Q: The target is a bacterial PhnB-like domain-containing protein, with this sequence: MSVVPCLWFESEAAEAAEFYVGLLPGSRLTGRMDGPPGQPPVSVDFELQGQRMLALNGRSAGQPGFTDALSLQIEADSQEEIDRLWDALIANGGAPGRCGWLRDRFGVSWQVVPARWAELLQQPDPQAAKRVMEAMMRMDRLVIAELEAAAAG

The starting design is a 63-residue minibinder: GKLSVATAATLFFRLVTPIAAANGGDDDADANIEAKIDQVFDKLARSEDGKIDADVFMSILRQ

This is the structural model for those sequences.
Amino acid sequence: MSVVPCLWFESEAAEAAEFYVGLLPGSRLTGRMDGPPGQPPVSVDFELQGQRMLALNGRSAGQPGFTDALSLQIEADSQEEIDRLWDALIANGGAPGRCGWLRDRFGVSWQVVPARWAELLQQPDPQAAKRVMEAMMRMDRLVIAELEAAAAG
Amino acid sequence: GKLSVATAATLFFRLVTPIAAANGGDDDADANIEAKIDQVFDKLARSEDGKIDADVFMSILRQ
Repeated sequence: MSVVPCLWFESEAAEAAEFYVGLLPGSRLTGRMDGPPGQPPVSVDFELQGQRMLALNGRSAGQPGFTDALSLQIEADSQEEIDRLWDALIANGGAPGRCGWLRDRFGVSWQVVPARWAELLQQPDPQAAKRVMEAMMRMDRLVIAELEAAAAG
Repeated sequence: GKLSVATAATLFFRLVTPIAAANGGDDDADANIEAKIDQVFDKLARSEDGKIDADVFMSILRQ
């Protein structure tokens, strides 16, 4: 028995799955269910760093799309990875959000946060913690060096 | 119970950043979040034990 997140697209399932597995190391396409000739597949199976995923086509343009009530959080190991992931996810019709949030060009919500986020929040000085929170609230893409500078005062 | 600075900061981050993201560009929502930051972390700074009561923390977040 397993739980598999399903992303429901109009027709973009293959494009989205290919984009995500190309973006996230250790990810891969694992299968597909073909549709009629000349049409997009019915669905695409993939893994995001070991998490099984389903991309499904067939959502009508009149139905509600993706909302921020469900999102995918990436814990990135470096500023270089934060920048790479952020730029790729907001490109070609995506949009930056705040505090590390964004929507990609398919409307899927993501967060790109430092993997060491807990260390940045482990400030024994409450004024340092306050400065980190204030700095983060002014950011779209999270910048580790600026959060560290805010902690230091 | 009581929350340390680190625990309060972690909870604040998890509880507040989705609100900020969902209300992006809303000056009233931003001002409310900034006031919550002030209230929580100024109370922590003024406390003798470096902690904030969990019920007080939650009441600040809820308004």

How does it sit on the target?

A: All structures and effects here are computed predictions, with no binding measurements behind them. On the binder's first helix, F12 and F13 meet a hydrophobic patch of target W117, L121, M133 and M136, while P18 and A21 rest on target W101. On its second helix, I33, I37 and F41 lie along the target helix bearing M133 and M137. Binder D30 forms a salt bridge with target R98, and binder D38 and D42 pair with target K130.

Q: Take F13D, which puts an acid where a ring touches target W117, L121 and M136. How does it change predicted affinity?

A: It probably raises it, so this variant becomes the parent sequence, the one further edits build on. D13 loses target M136, stays against W117 and L121, and hydrogen-bonds to W117. That bond may offset the lost hydrophobic surface.

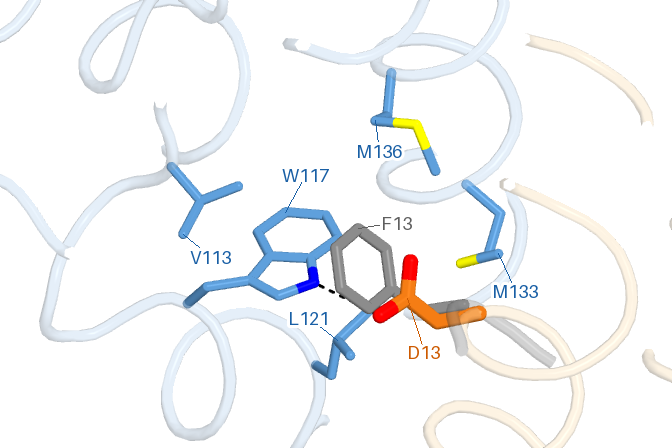
F13D, with the old side chain in gray, the new one in orange, and target residues including W117, L121 and M136 in blue. Each close-up shows one of several predicted models, with close polar atoms joined by dashes; the text counts only contacts that most of the models share.

Q: Binder V5 touches target P126, and binder F41 lies against target A129, K130 and M133. Would V5W with F41W bind any differently from the parent sequence?

A: Yes, far more weakly, by prediction. The binder cannot be placed reliably, so there are no contacts to interpret, though two tryptophans may simply be too bulky.

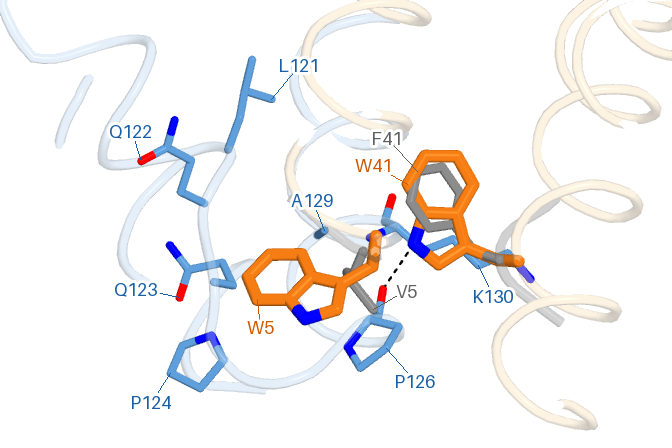
V5W and F41W near target P126, A129 and K130.

Q: F12P replaces the first-helix ring that rests on target M133. Is binding gained or reduced?

A: Predicted binding is greatly reduced, and no dependable arrangement emerges. Proline removes the ring and lacks the backbone hydrogen that a helix uses, so both packing and fold could suffer.

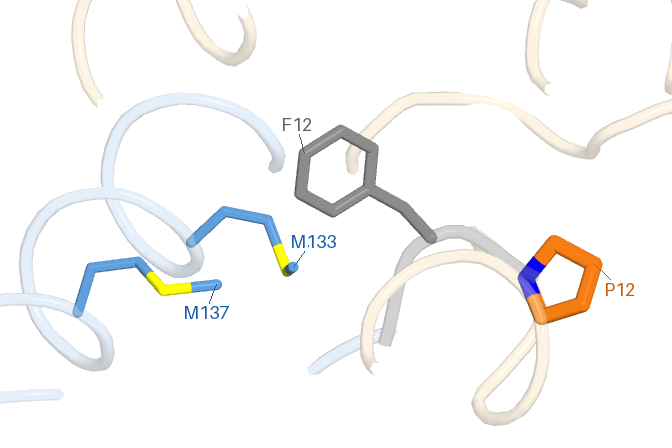
The F12P variant laid onto the earlier design's pose, beside target M133 and M137.

Q: V5W changes the contact with target P126, and G24Y replaces a loop glycine that grazes target R98. How does this variant stack up against the parent sequence?

A: It is predicted to fall far behind. W5 spreads over target P124, D125 and P126, while Y24 meets target G97 and R98 and hydrogen-bonds to D140. However, binder T17, A20 and A45 lose target M136, M137 and P126, respectively, suggesting that added bulk shifts the helices.

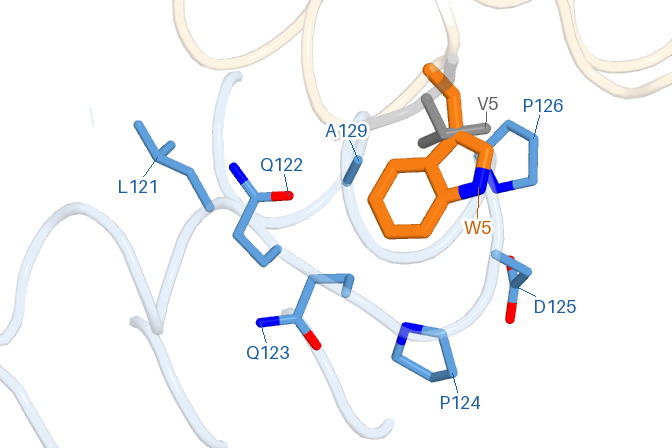
V5W beside target P124, D125 and P126.

Q: V5M and A21T alter first-helix residues touching target P126 and W101, respectively. Is this variant a poorer binder than the parent sequence?

A: Yes, a much poorer one in the model. M5 reaches target Q123 through P126, and T21 keeps target W101 while hydrogen-bonding to the R98 backbone. These contacts don't explain the drop.

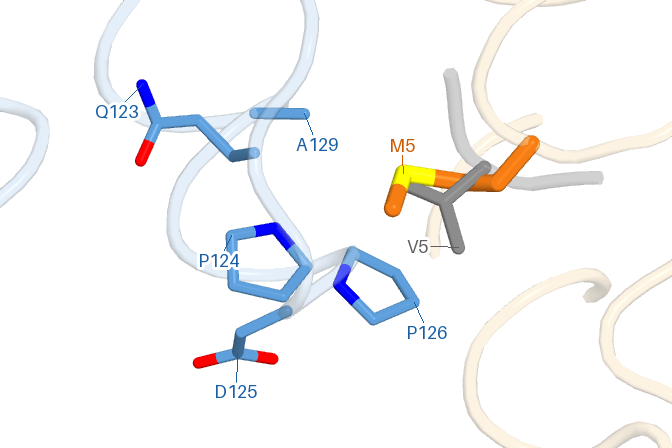
V5M with target Q123 through P126.

Q: A6Y enlarges a residue touching target Q122, and D13I replaces the aspartate against target W117 and L121. How does the pair change affinity?

A: It is expected to lower it sharply. Y6 contacts target A118, L121 and Q122, and I13 covers the hydrophobic patch without the hydrogen bond. Binder F12 loses target M133 and binder A45 loses target Q127, so either edit may be disturbing the fit.

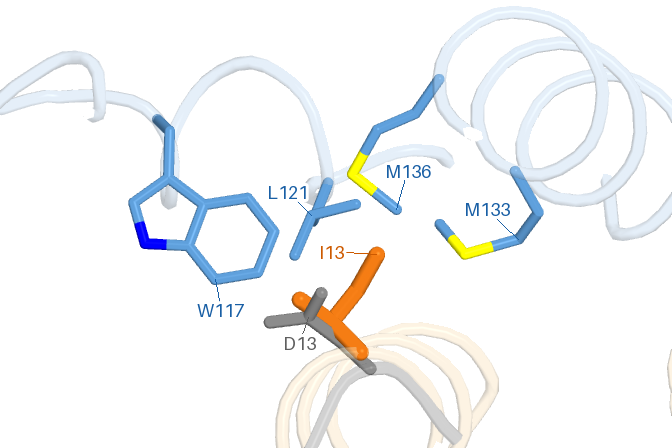
D13I among target W117, L121, M133 and M136.

Q: Would V5Y, at the contact with target P126, plus G24E, where glycine skims target R98, leave binding any different?

A: Yes, it is computed to be far weaker. Y5 hydrogen-bonds to the target backbone from Q123 to D125, but E24 lies near the like charge of target D140. Binder A6, I37 and A45 also lose contacts. Repulsion and crowding are both plausible.

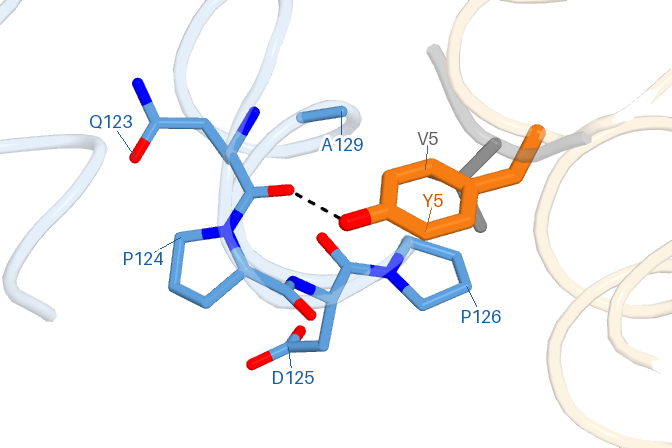
V5Y alongside target Q123 through P126.

Q: V5M again changes the contact with target P126, while D13A removes the group bonded to target W117. Is binding gained or reduced?

A: Heavily reduced, the model predicts, so the parent sequence still carries only F13D. The binder's position is too uncertain to show why.

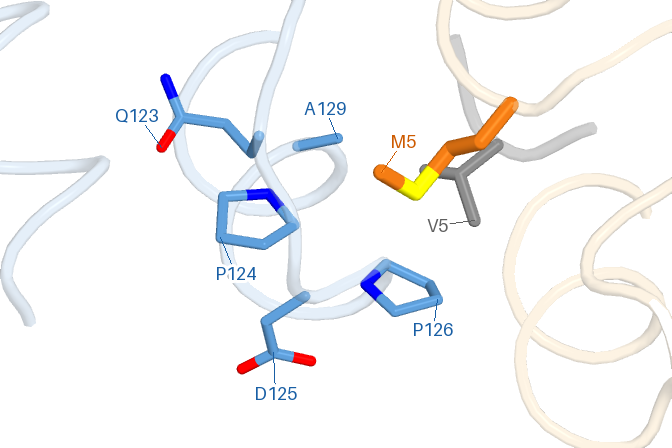
V5M near target P124, D125 and P126.

Q: G24K replaces the glycine brushing target R98, and A29V changes a second-helix residue with no lasting target contact. How does this variant stack up?

A: It comes out ahead in predicted binding, and both edits join the parent sequence. K24 lies along target G97 and R98, hydrogen-bonds to the P96 and G97 backbone, and forms a salt bridge with D140. V29 remains off the interface. The lysine's complementary charge is a likely reason, although neither edit is tested alone.

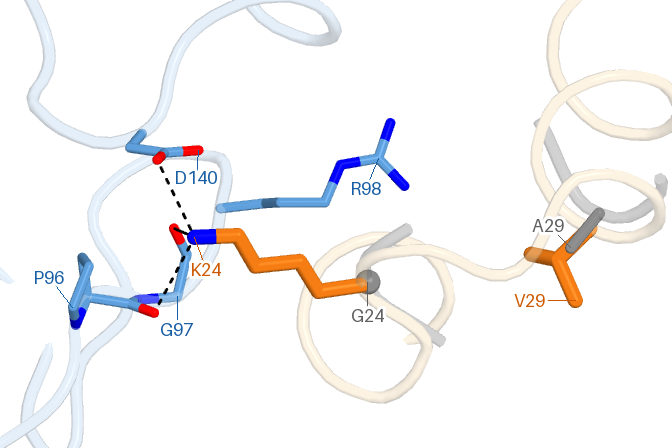
G24K and A29V, with target P96, G97, R98 and D140.

Q: L44N makes a second-helix residue touching target P126 polar. Is this variant a poorer binder than the parent sequence?

A: Yes, it is predicted to be far poorer. N44 has no stable target contact, and binder D42 loses its salt bridge to target K130. Binder R46 meets target P126 in place of binder A45. The leucine may help seat this end of the helix.

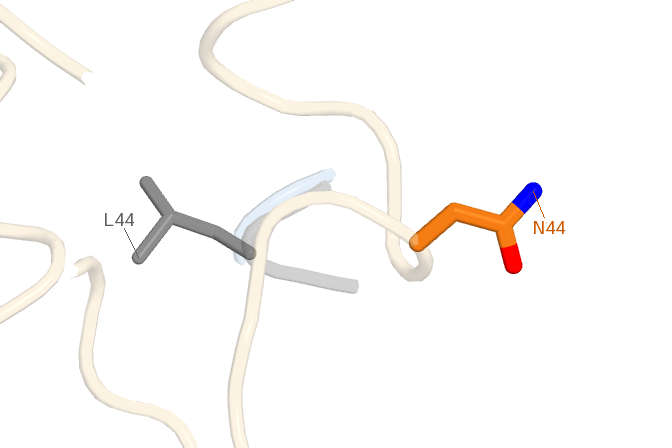
L44N, with the old binder laid onto the new pose and no target residue near enough to draw.

Q: D30L removes the acid paired with target R98, and L44V shortens the leucine at target P126. How do they change predicted affinity?

A: They probably leave it unchanged, and neither is kept. V44 still touches target P126, L30 meets target M137, and binder E34 gains a salt bridge with target R138. These gains may balance the lost charge pair.

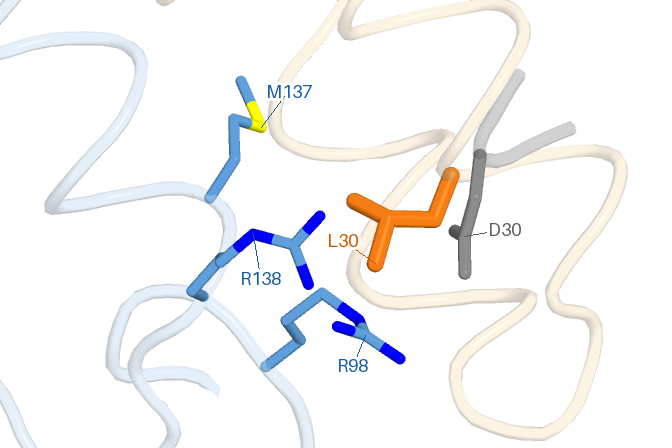
D30L near target R98, M137 and R138.

Q: T10V replaces a first-helix threonine hydrogen-bonded to target Q122, and D13F swaps the aspartate bonded to target W117 back to phenylalanine. Would this bind any differently?

A: Yes, more strongly in the prediction, and both edits enter the parent sequence. V10 nestles against target W117 and Q122, and F13 covers target W117, L121 and M136. Binder A9 gains target L121, binder R14 gains target W117, and binder T17 moves from target M136 to M137. Since aspartate was favored earlier, the preference at binder position 13 may depend on its surroundings, with valine and phenylalanine forming one nonpolar surface.

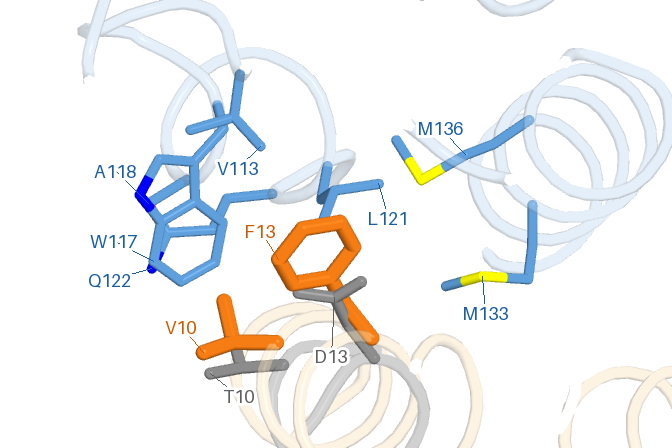
D13F and T10V against target W117, L121, Q122 and M136.

Q: F13W enlarges the ring on that patch, and K24D reverses the charge paired with target D140. Is binding gained or reduced?

A: Reduced, according to the model. W13 keeps the same partners, but D24 touches only target R98, losing the salt bridge and backbone hydrogen bonds. That points toward K24D without clearing the tryptophan.

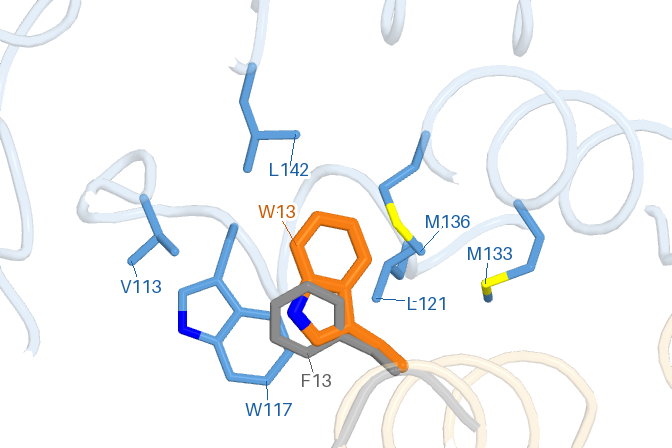
F13W among target W117, L121 and M136.

Q: F13Y adds a hydroxyl on the same patch, and D42N neutralizes an acid paired with target K130. How does this variant stack up?

A: Roughly level in predicted binding, so the parent sequence stays. Y13 retains target W117, L121 and M136, and N42 hydrogen-bonds to target K130. Each seems to preserve much of the old residue's role.

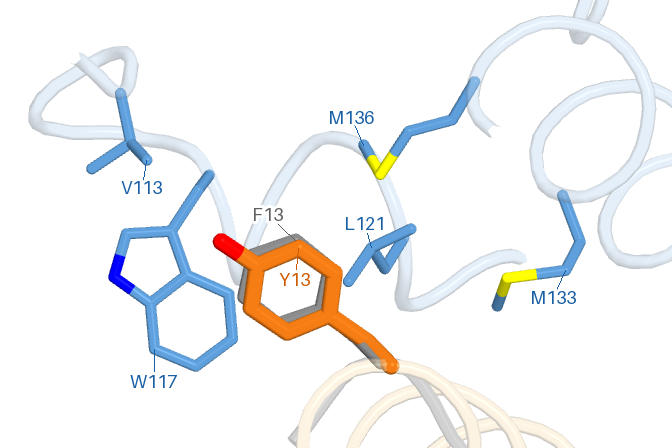
F13Y beside target W117, L121 and M136.

Q: V5H alone replaces the valine at target P126. Is this variant a poorer binder?

A: No, it is modelled as about equivalent, and it is not carried forward. H5 keeps target P126 and hydrogen-bonds to the Q123 and P124 backbone. Binder D42 loses its salt bridge and binder A45 leaves target P126, perhaps cancelling the benefit.

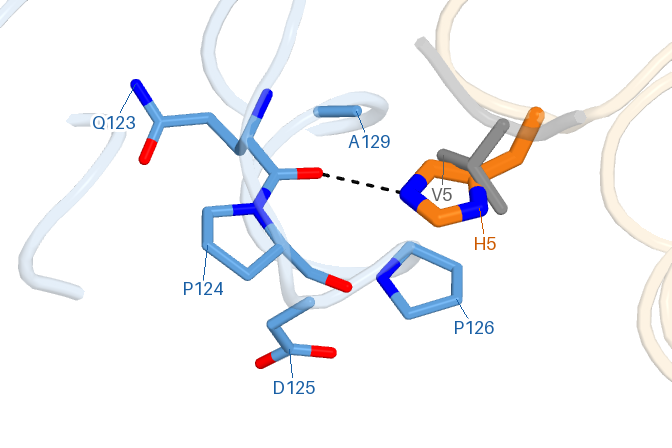
V5H with target Q123, P124 and P126.

Q: D38E lengthens an acid paired with target K130 and close to target E134, while A45P replaces an alanine touching target P126. How do they change affinity?

A: They are expected to lower it. E38 keeps the same charged neighbors, but P45 falls out of contact. Binder R46 takes up target P126, binder D42 bonds to target Q127, and binder T17 loses target M137. Proline may be distorting the second helix.

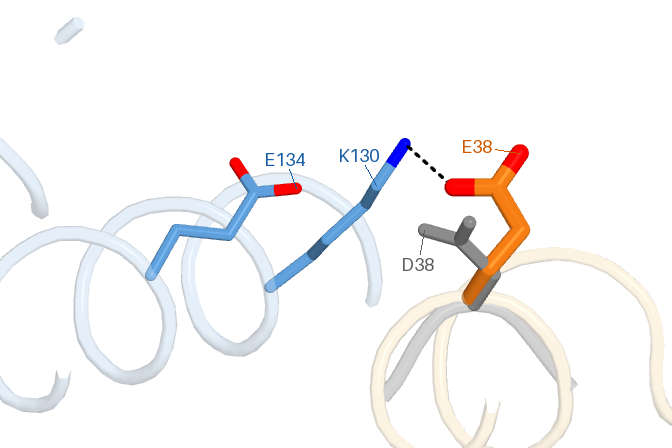
D38E near target K130 and E134.

Q: V10S replaces the valine against target W117 and Q122, and Q39R changes a second-helix residue with no regular target partner. Would this bind any differently?

A: Yes, more weakly, by prediction. S10 only brushes target L121, R39 still has no partner, and binder F12 and T17 lose target M137. Losing the valine's nonpolar surface is the likelier cause, though it isn't isolated.

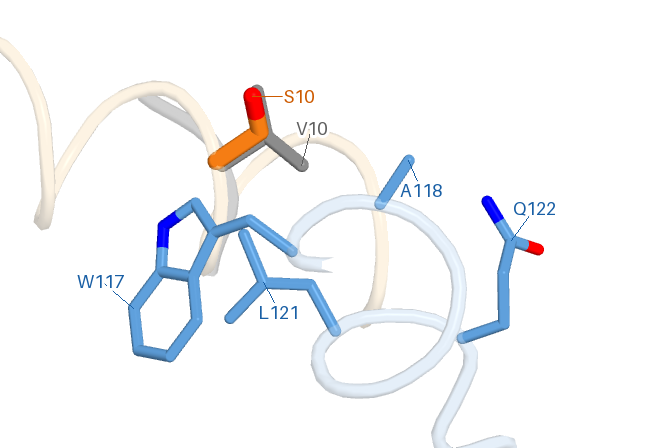
V10S with target W117, L121 and Q122.

Q: P18R replaces the first-helix proline resting on target W101. Is binding gained or reduced?

A: Computed binding is greatly reduced. R18 still touches target W101 and adds a salt bridge and backbone hydrogen bond with target D68. Yet binder F12 and T17 lose target M137, and binder K24 loses its bond to target P96. The proline may set a helix shape that suits this surface.

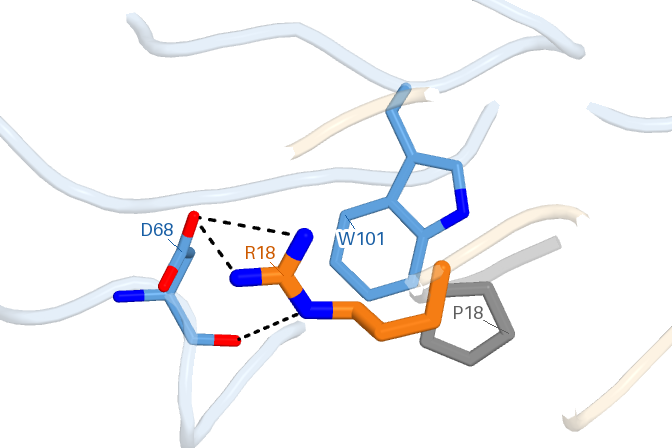
P18R beside target D68 and W101.

Q: Which design ranks best overall?

A: The one carrying T10V, G24K and A29V, with F13 as at the start. It is predicted to bind far better than the starting design, with a confidently modelled interface. Its sequence is: GKLSVATAAVLFFRLVTPIAAANKGDDDVDANIEAKIDQVFDKLARSEDGKIDADVFMSILRQ

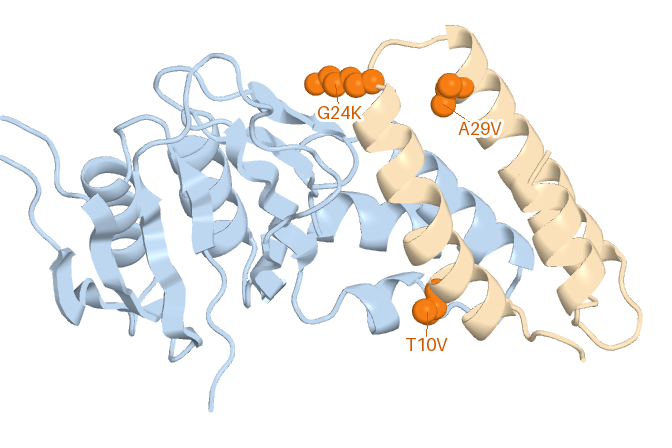
The whole final complex, with the target pale blue, the binder pale orange, and side chains that differ from the start as orange spheres.

Q: What does this target want from a binder?

A: The predictions favor a hydrophobic center, with binder V10, F12, F13, I37 and F41 covering target W117, L121, M133, M136 and M137. Binder position 13 appears to depend on context: aspartate does well alongside T10, and phenylalanine or tyrosine alongside V10.

Around that center, they favor lysine at binder position 24, facing target D140 and the P96 and G97 backbone, and proline at 18, against target W101. Near target P126, they favor a modest side chain at binder position 5 and a nonpolar one at 44. The binder's salt bridges from D30 and D42 look replaceable.

They disfavor binder P12, R18 and N44, each tested alone. On the less certain evidence of paired edits, they also disfavor tryptophan, tyrosine or methionine at 5, serine at 10, acids at 24 and proline at 45. Extra contacts at the rim tend not to help in these predictions when the helices lose their packing.